Shaping a helical minibinder to a DUF2787 protein

A binding site built from helices, strands and loops, with nonpolar side chains scattered among acidic ones, poses a problem of balance. A binder gains by covering nonpolar surface, but any polar group it buries gives up water and needs a new partner. Here the site belongs to a DUF2787 domain-containing protein from Vibrionaceae, and the binder is a helical chain of 68 residues.

Target sequence, possibly one domain of the protein: MPVETTTQTQLTFANTVQGISDKLLDALRAAVSNKDTSQAITVTINFRDSSYSAEAGGFHPIEVCFTKINSNHCHFLYITDFSISGGYYPELARDLDFDIGNNAFFARYSGWQCLDSKDVREMYKLWEGNFLAYLDINAFDEIKVECF

Starting binder: MLKKLKRRLLIQQFIHKVLFEYFLENGKFDKESVKEAFKELNKIIQEYENSDDFEEALEKVKEKLGVN

In silico complex, binder last:
Amino acid sequence: MPVETTTQTQLTFANTVQGISDKLLDALRAAVSNKDTSQAITVTINFRDSSYSAEAGGFHPIEVCFTKINSNHCHFLYITDFSISGGYYPELARDLDFDIGNNAFFARYSGWQCLDSKDVREMYKLWEGNFLAYLDINAFDEIKVECF
Amino acid sequence: MLKKLKRRLLIQQFIHKVLFEYFLENGKFDKESVKEAFKELNKIIQEYENSDDFEEALEKVKEKLGVN
């Protein structure tokens, strides 16, 4: 018999047609592996580089959010990349938002548009490839899973 | 506006591939090296942001990182 966490480590996702890769799904499964998500309706995973600042640079905070249809079957709500904007009062804000639940995409300085365009799909693939590379080098020293 | 964002993401992806190959040969791949490469990337992008010189920007990143 597999270990008792098999039901928790095999989260499935219904809305991955945006080009979300198996590597990303595996990374999310790994991120939640030490957390009991069985009673959660909504799960957020925050990937943080604690050294990220306007002065030092670093890796953008990333938030992934999904809801559970049942104990192990999920729908993505969004994948959001945040950055500190330049200017007089640098503040952390959305840089890219793949709002899968609402079929929308946000990019800072261009606003909202439909998620289903070829250009947005290409940008997602580039973004995801970069994020997975950041995970490979342990860019995020804080990974926080919150259940609601 | 998406064109500039795609250029940024492509250069970042290229930096990761180059740094990975460099460190396989030379033994040091770490978070701080990637951060420094991104600082150089930002300088290069500012130089070429609205131009047709995307390929030239990539070649400058190669030169700064010491790769072919």

All structures and outcomes here are computed, so every effect on binding is a prediction rather than a measurement. Mutations are always in the binder, and each design is made from and compared with the running best, initially the starting sequence.

The first design carries L10K in helix 1 and N42L in helix 2, and its complex is predicted to be tighter than the starting one. Binder K10 rests on target L126, as the leucine did. Binder N42 had no consistent partner, whereas L42 lies against target F59, and binder K43 gains a hydrogen bond to the backbone of target E55. Covering an aromatic ring with leucine is a plausible source of the gain, though the mutations are not tested apart. Both are carried forward.

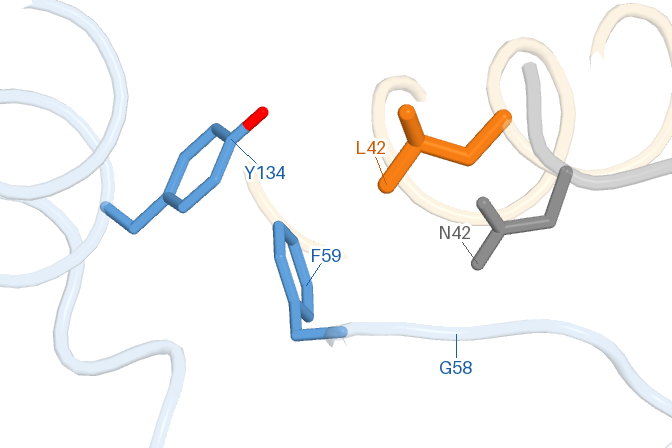
N42L near target G58, F59 and Y134, with the old binder laid onto the new pose, the old side chain gray, the new one orange and target residues blue. Throughout, dashed lines are the polar contacts of just the one model drawn; the text goes by what most predictions agree on, which may be fewer bonds.

The pair Q12I and F38Y seems not to matter for predicted binding. In helix 1, I12 settles against target N130 and Y134, which the glutamine only grazed. In helix 2, Y38 keeps the phenylalanine's contacts with target F59, Y134 and I137, so there appears to be room for a hydroxyl. The running best stands.

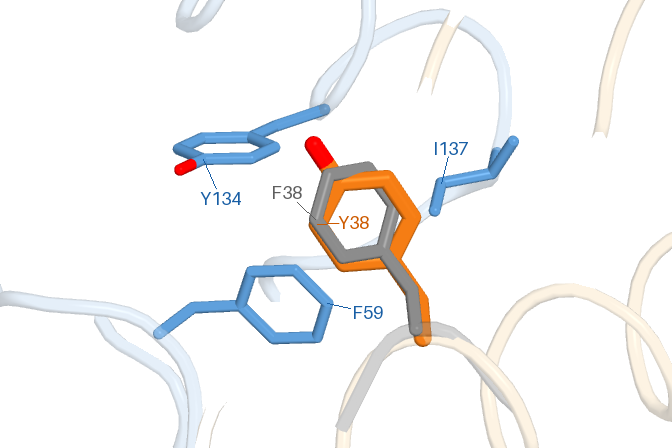
F38Y with target F59, Y134 and I137.

With Q12N and K35T, computed binding is steady. Binder N12 remains at the fringe of target N130 and Y134. In helix 2, the shorter T35 retains target F59 but gives up the lysine's contact with A139. Neither site seems to need its original side chain, and neither mutation is kept.

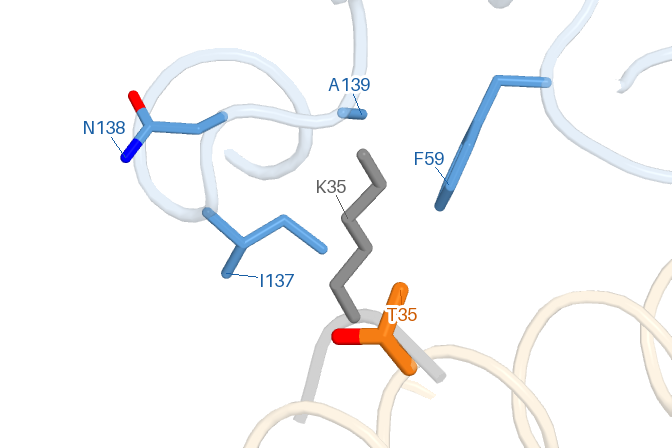
K35T with target F59, I137, N138 and A139.

For K6N with Q12D, the model expects binding to fall sharply, and it finds no reliable arrangement of the complex. Binder K6, in helix 1, had formed salt bridges with target D119 and E122 and leaned on M123. Removing a positive charge while adding a negative one may suit this acidic site poorly, but the blame cannot be divided. The pair is dropped.

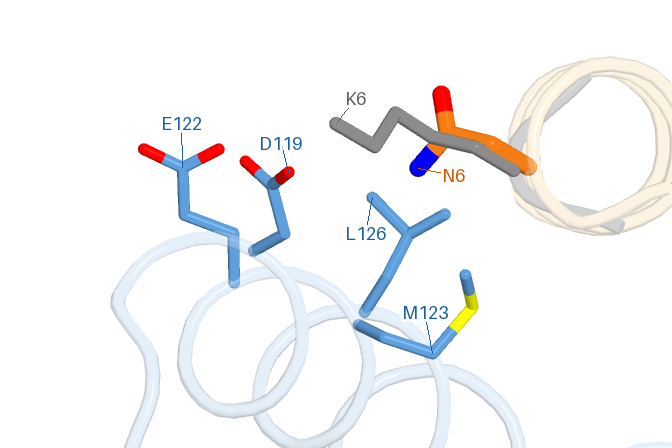
K6N with target D119, E122, M123 and L126.

All told, the F20Q and K35Q variant is predicted to bind no differently. In helix 1, Q20 loses the ring's contacts with target A133 and I137. Binder Q35 leaves target F59 and hydrogen-bonds to the backbone of I137 and N138. Either the lost packing matters little or the new bonds offset it. The running best is unchanged.

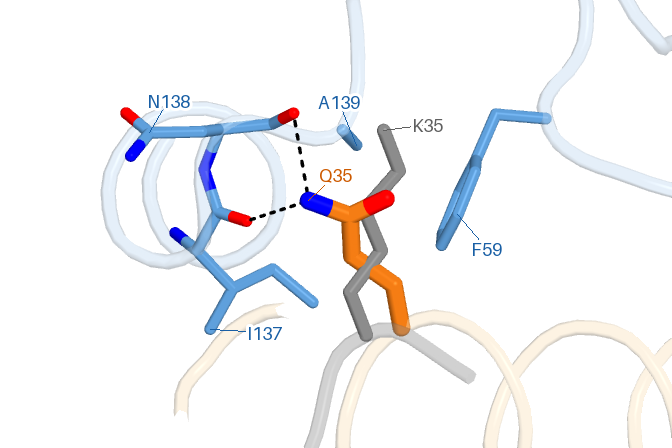
K35Q with target F59, I137, N138 and A139.

The complex bearing M1V and L9G is likely far looser, with no dependable modelled structure. Binder M1, at the chain's tip, had bonded to target S110 through its backbone, which valine could also do. Binder L9, in helix 1, had nestled against target M123, L126 and W127. Glycine removes that nonpolar side chain and also destabilizes helices, making it the likelier cause. Both mutations are discarded.

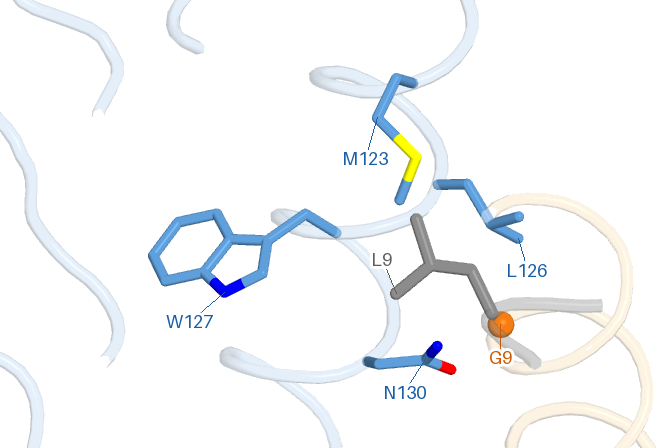
L9G with target M123, L126, W127 and N130.

M1S with Q12Y appears to have no real effect on predicted binding. Binder S1 gives up the hydrogen bond and only brushes target S110, while Y12, despite its size, scarcely reaches target N130 and Y134. The running best stays, and the tolerance at position 1 strengthens the suspicion that L9G caused the preceding loss.

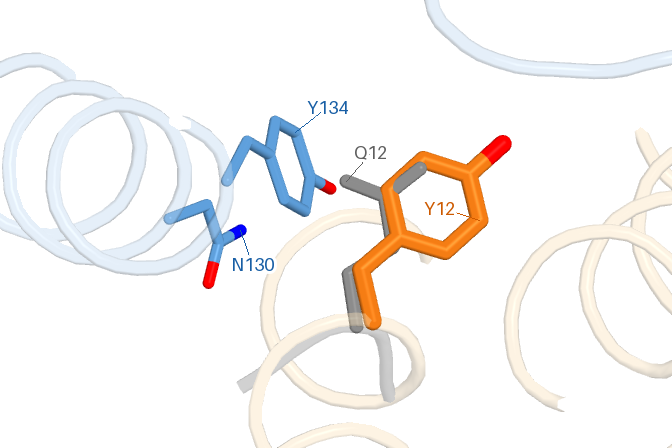
Q12Y with target N130 and Y134.

For K31N and K43V, both in helix 2, modelled binding is level. Binder N31 still touches target I137 but loses the lysine's hydrogen bond to the backbone of D136, and V43 loses the bond to the backbone of target E55. Such bonds may be worth little because water can replace them. Neither mutation is adopted.

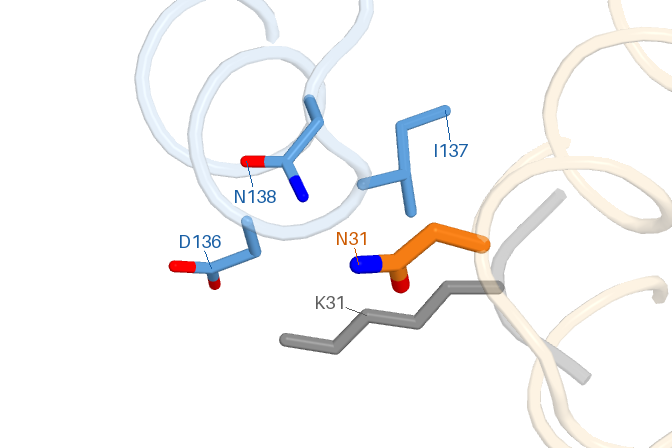
K31N with target D136, I137 and N138.

With R8K and V34A, the model expects binding to fall. Binder R8, in helix 1, had made a salt bridge with target D95. Lysine keeps the charge but is shorter and lacks the forked guanidinium group, and it finds no lasting partner. In helix 2, A34 hardly reaches target I137, against which the valine packed. Either loss could be responsible, and the pair is set aside.

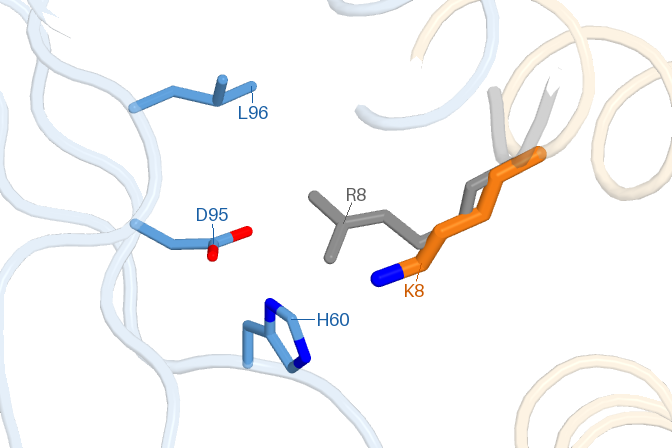
R8K with target H60, D95 and L96.

The variant with L5I and H16K, both in helix 1, is predicted to bind much more strongly. Binder I5 keeps the leucine's contacts with target L96 and M123 and adds A107. Binder K16 stays on target A133 but loses the histidine's hydrogen bond to N130, while binder Q46 gains one to the backbone of target A54. A closer nonpolar fit and a charge complementary to the acidic target may both contribute, although these modest changes do not fully explain so large a gain. This becomes the running best.

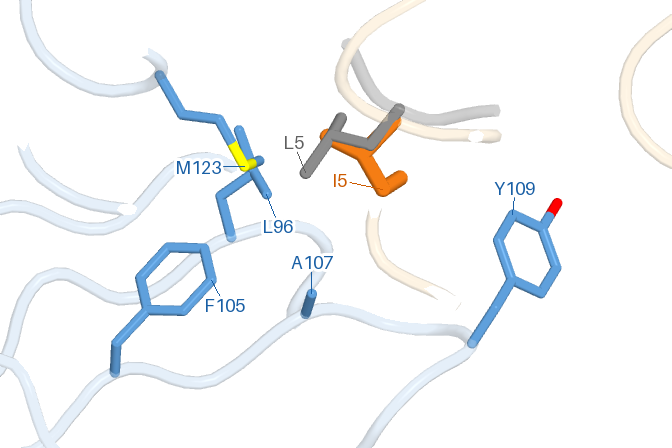
L5I with target L96, F105, A107, Y109 and M123.

The complex bearing K6R and K35P is likely much looser, and the model cannot place the binder with confidence. Binder K6 had paired with target E122, and K35 had lain against target F59 and A139. Arginine preserves the charge, but proline lacks the backbone NH that helix 2 needs. Since threonine and glutamine were tolerated at 35, a distorted helix is the natural inference. The design is not kept.

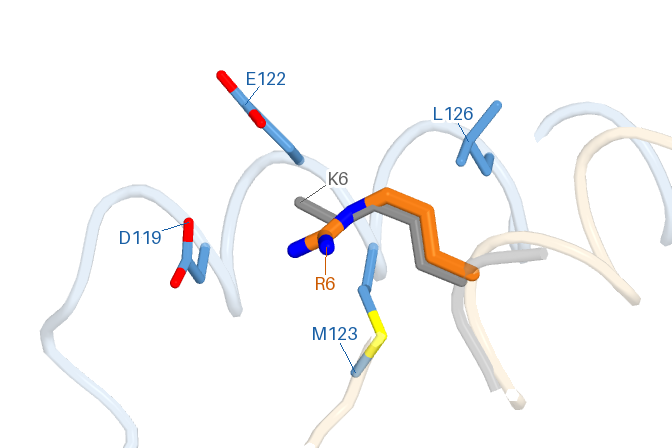
K6R with target D119, E122, M123 and L126.

F38V with L42Q seems to hurt predicted binding severely. Binder V38 retains target F59 but no longer reaches Y134 or I137. Binder Q42 trades the leucine's packing on target F59 for a hydrogen bond to Y134. Together they strip nonpolar bulk from one face of helix 2, and the new bond apparently cannot compensate. The running best remains.

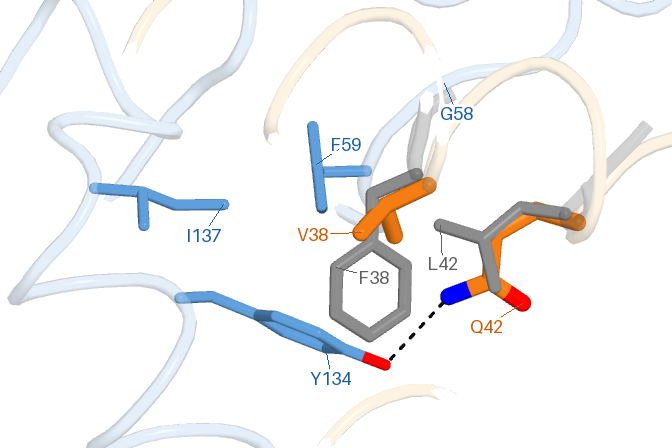
F38V and L42Q with target G58, F59, Y134 and I137.

For L9Q with F20Y, computed binding is far lower. Binder Q9 still touches target L126 and W127 and adds a hydrogen bond to N130, but loses M123. Binder Y20 stays against target I137 and hydrogen-bonds to D136 and the backbone of A133. Position 20 has already accepted a more drastic change, so the probable cost is burying a polar amide at position 9. Both mutations are dropped.

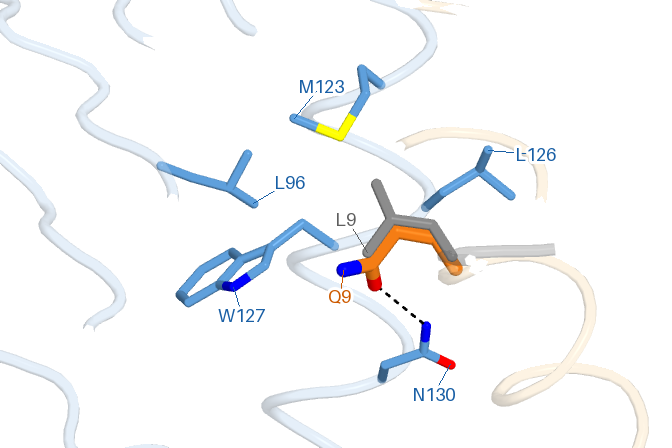
L9Q with target L96, M123, L126, W127 and N130.

With L9A and K43E, the model expects a steep fall in binding and settles on no trustworthy complex. Binder K43 had bonded to the backbone of target E55 and touched A56, and a glutamate there might be repelled. Alanine favors helices but is too small to span target M123, L126 and W127 as binder L9 did. Glycine, glutamine and alanine at 9 all accompany large losses, which points to a need for nonpolar bulk. The running best holds.

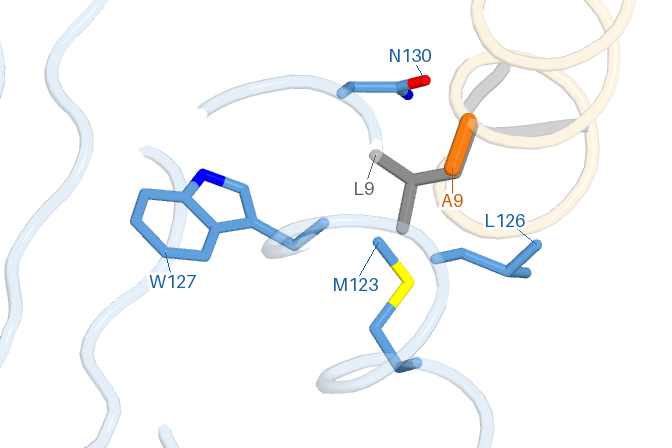
L9A with target M123, L126, W127 and N130.

On balance, the I5H and K16V variant is predicted to bind more weakly. Binder H5 keeps the isoleucine's contacts with target L96, A107 and M123, and also reaches R108, hydrogen-bonding to its backbone. Binder V16 touches target A133, as the lysine did. Lost contacts therefore do not explain the result, though a polar ring among nonpolar neighbors or the missing positive charge might. Neither mutation is retained.

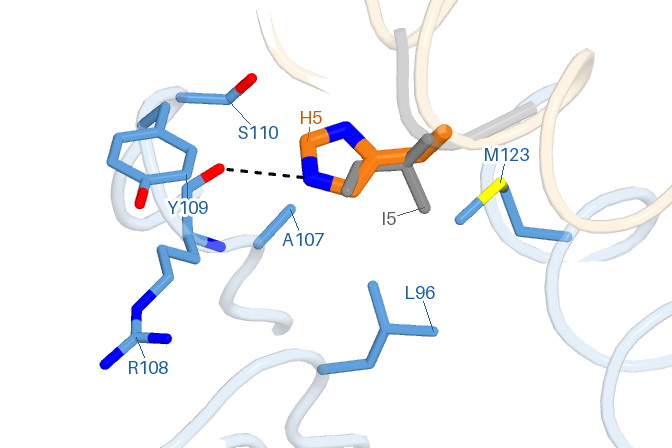
I5H with target L96, A107, R108, Y109, S110 and M123.

The complex bearing K6R and N50K is likely tighter than with the running best. Binder R6 lacks the lysine's salt bridge to target E122 and only skims D119, M123 and L126. In helix 2, N50 had grazed target Y109, and K50 has no regular partner. The contacts offer no explanation, but the added positive charge may attract the acidic target from a distance. Both mutations are carried forward, and the tolerance of R6 supports blaming the proline for the earlier loss.

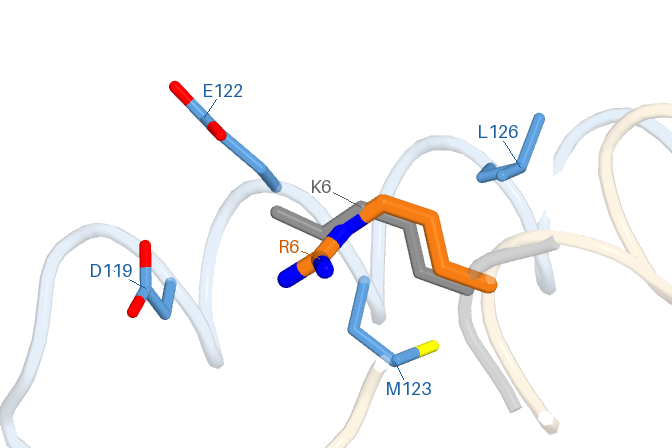
K6R with target D119, E122, M123 and L126.

V34A with E40K seems to hurt predicted binding. Binder A34 again falls short of target I137, while position 40, in helix 2, has no stable target contact either way. Binder K31 and K39 also lose their salt bridges to target D136 and D49, respectively. Both designs containing V34A lose ground, suggesting that the valine's packing matters and that extra positive charge does not guarantee a gain. The pair is not kept.

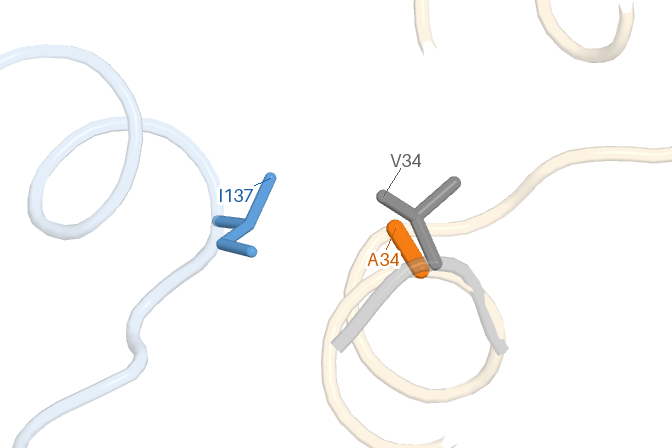
V34A with target I137.

The best design overall carries L5I, K6R, L10K, H16K, N42L and N50K. It is predicted to bind far better than the starting sequence, with a confidently modelled interface.

Final binder: MLKKIRRRLKIQQFIKKVLFEYFLENGKFDKESVKEAFKELLKIIQEYEKSDDFEEALEKVKEKLGVN

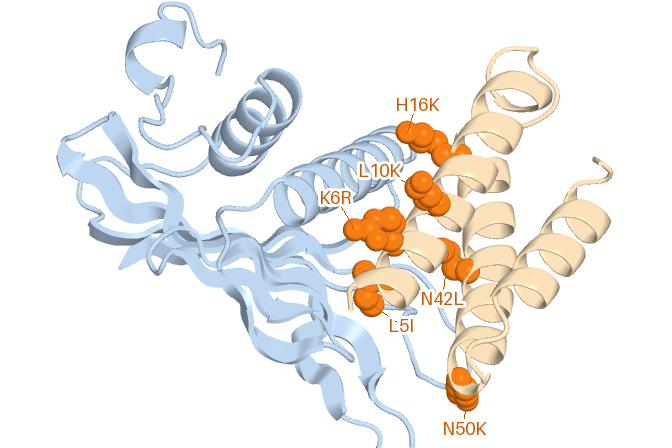
The whole final complex, with the target pale blue, the binder pale orange and side chains that differ from the start as orange spheres.

The predictions favor a binder that covers two nonpolar patches. Helix 1 wants leucine at 9, against target M123, L126 and W127, and an aliphatic residue such as isoleucine at 5, against target L96 and M123. Helix 2 does best with an aromatic ring at 38, against target F59 and Y134, leucine at 42 beside F59, and valine at 34 against target I137. Because the mutations come in pairs, these preferences are inferences, best supported at 9 and 34.

Around these patches, the predictions favor keeping binder R8 opposite target D95, with basic residues at 6 and 16. Binder positions 1, 12, 20, 31, 35 and 43 tolerate at least some substitutions. They disfavor shrinking the central nonpolar side chains, exchanging them for polar ones to gain hydrogen bonds, placing glycine or proline within the binding helices and, more tentatively, adding acidic residues that face this target.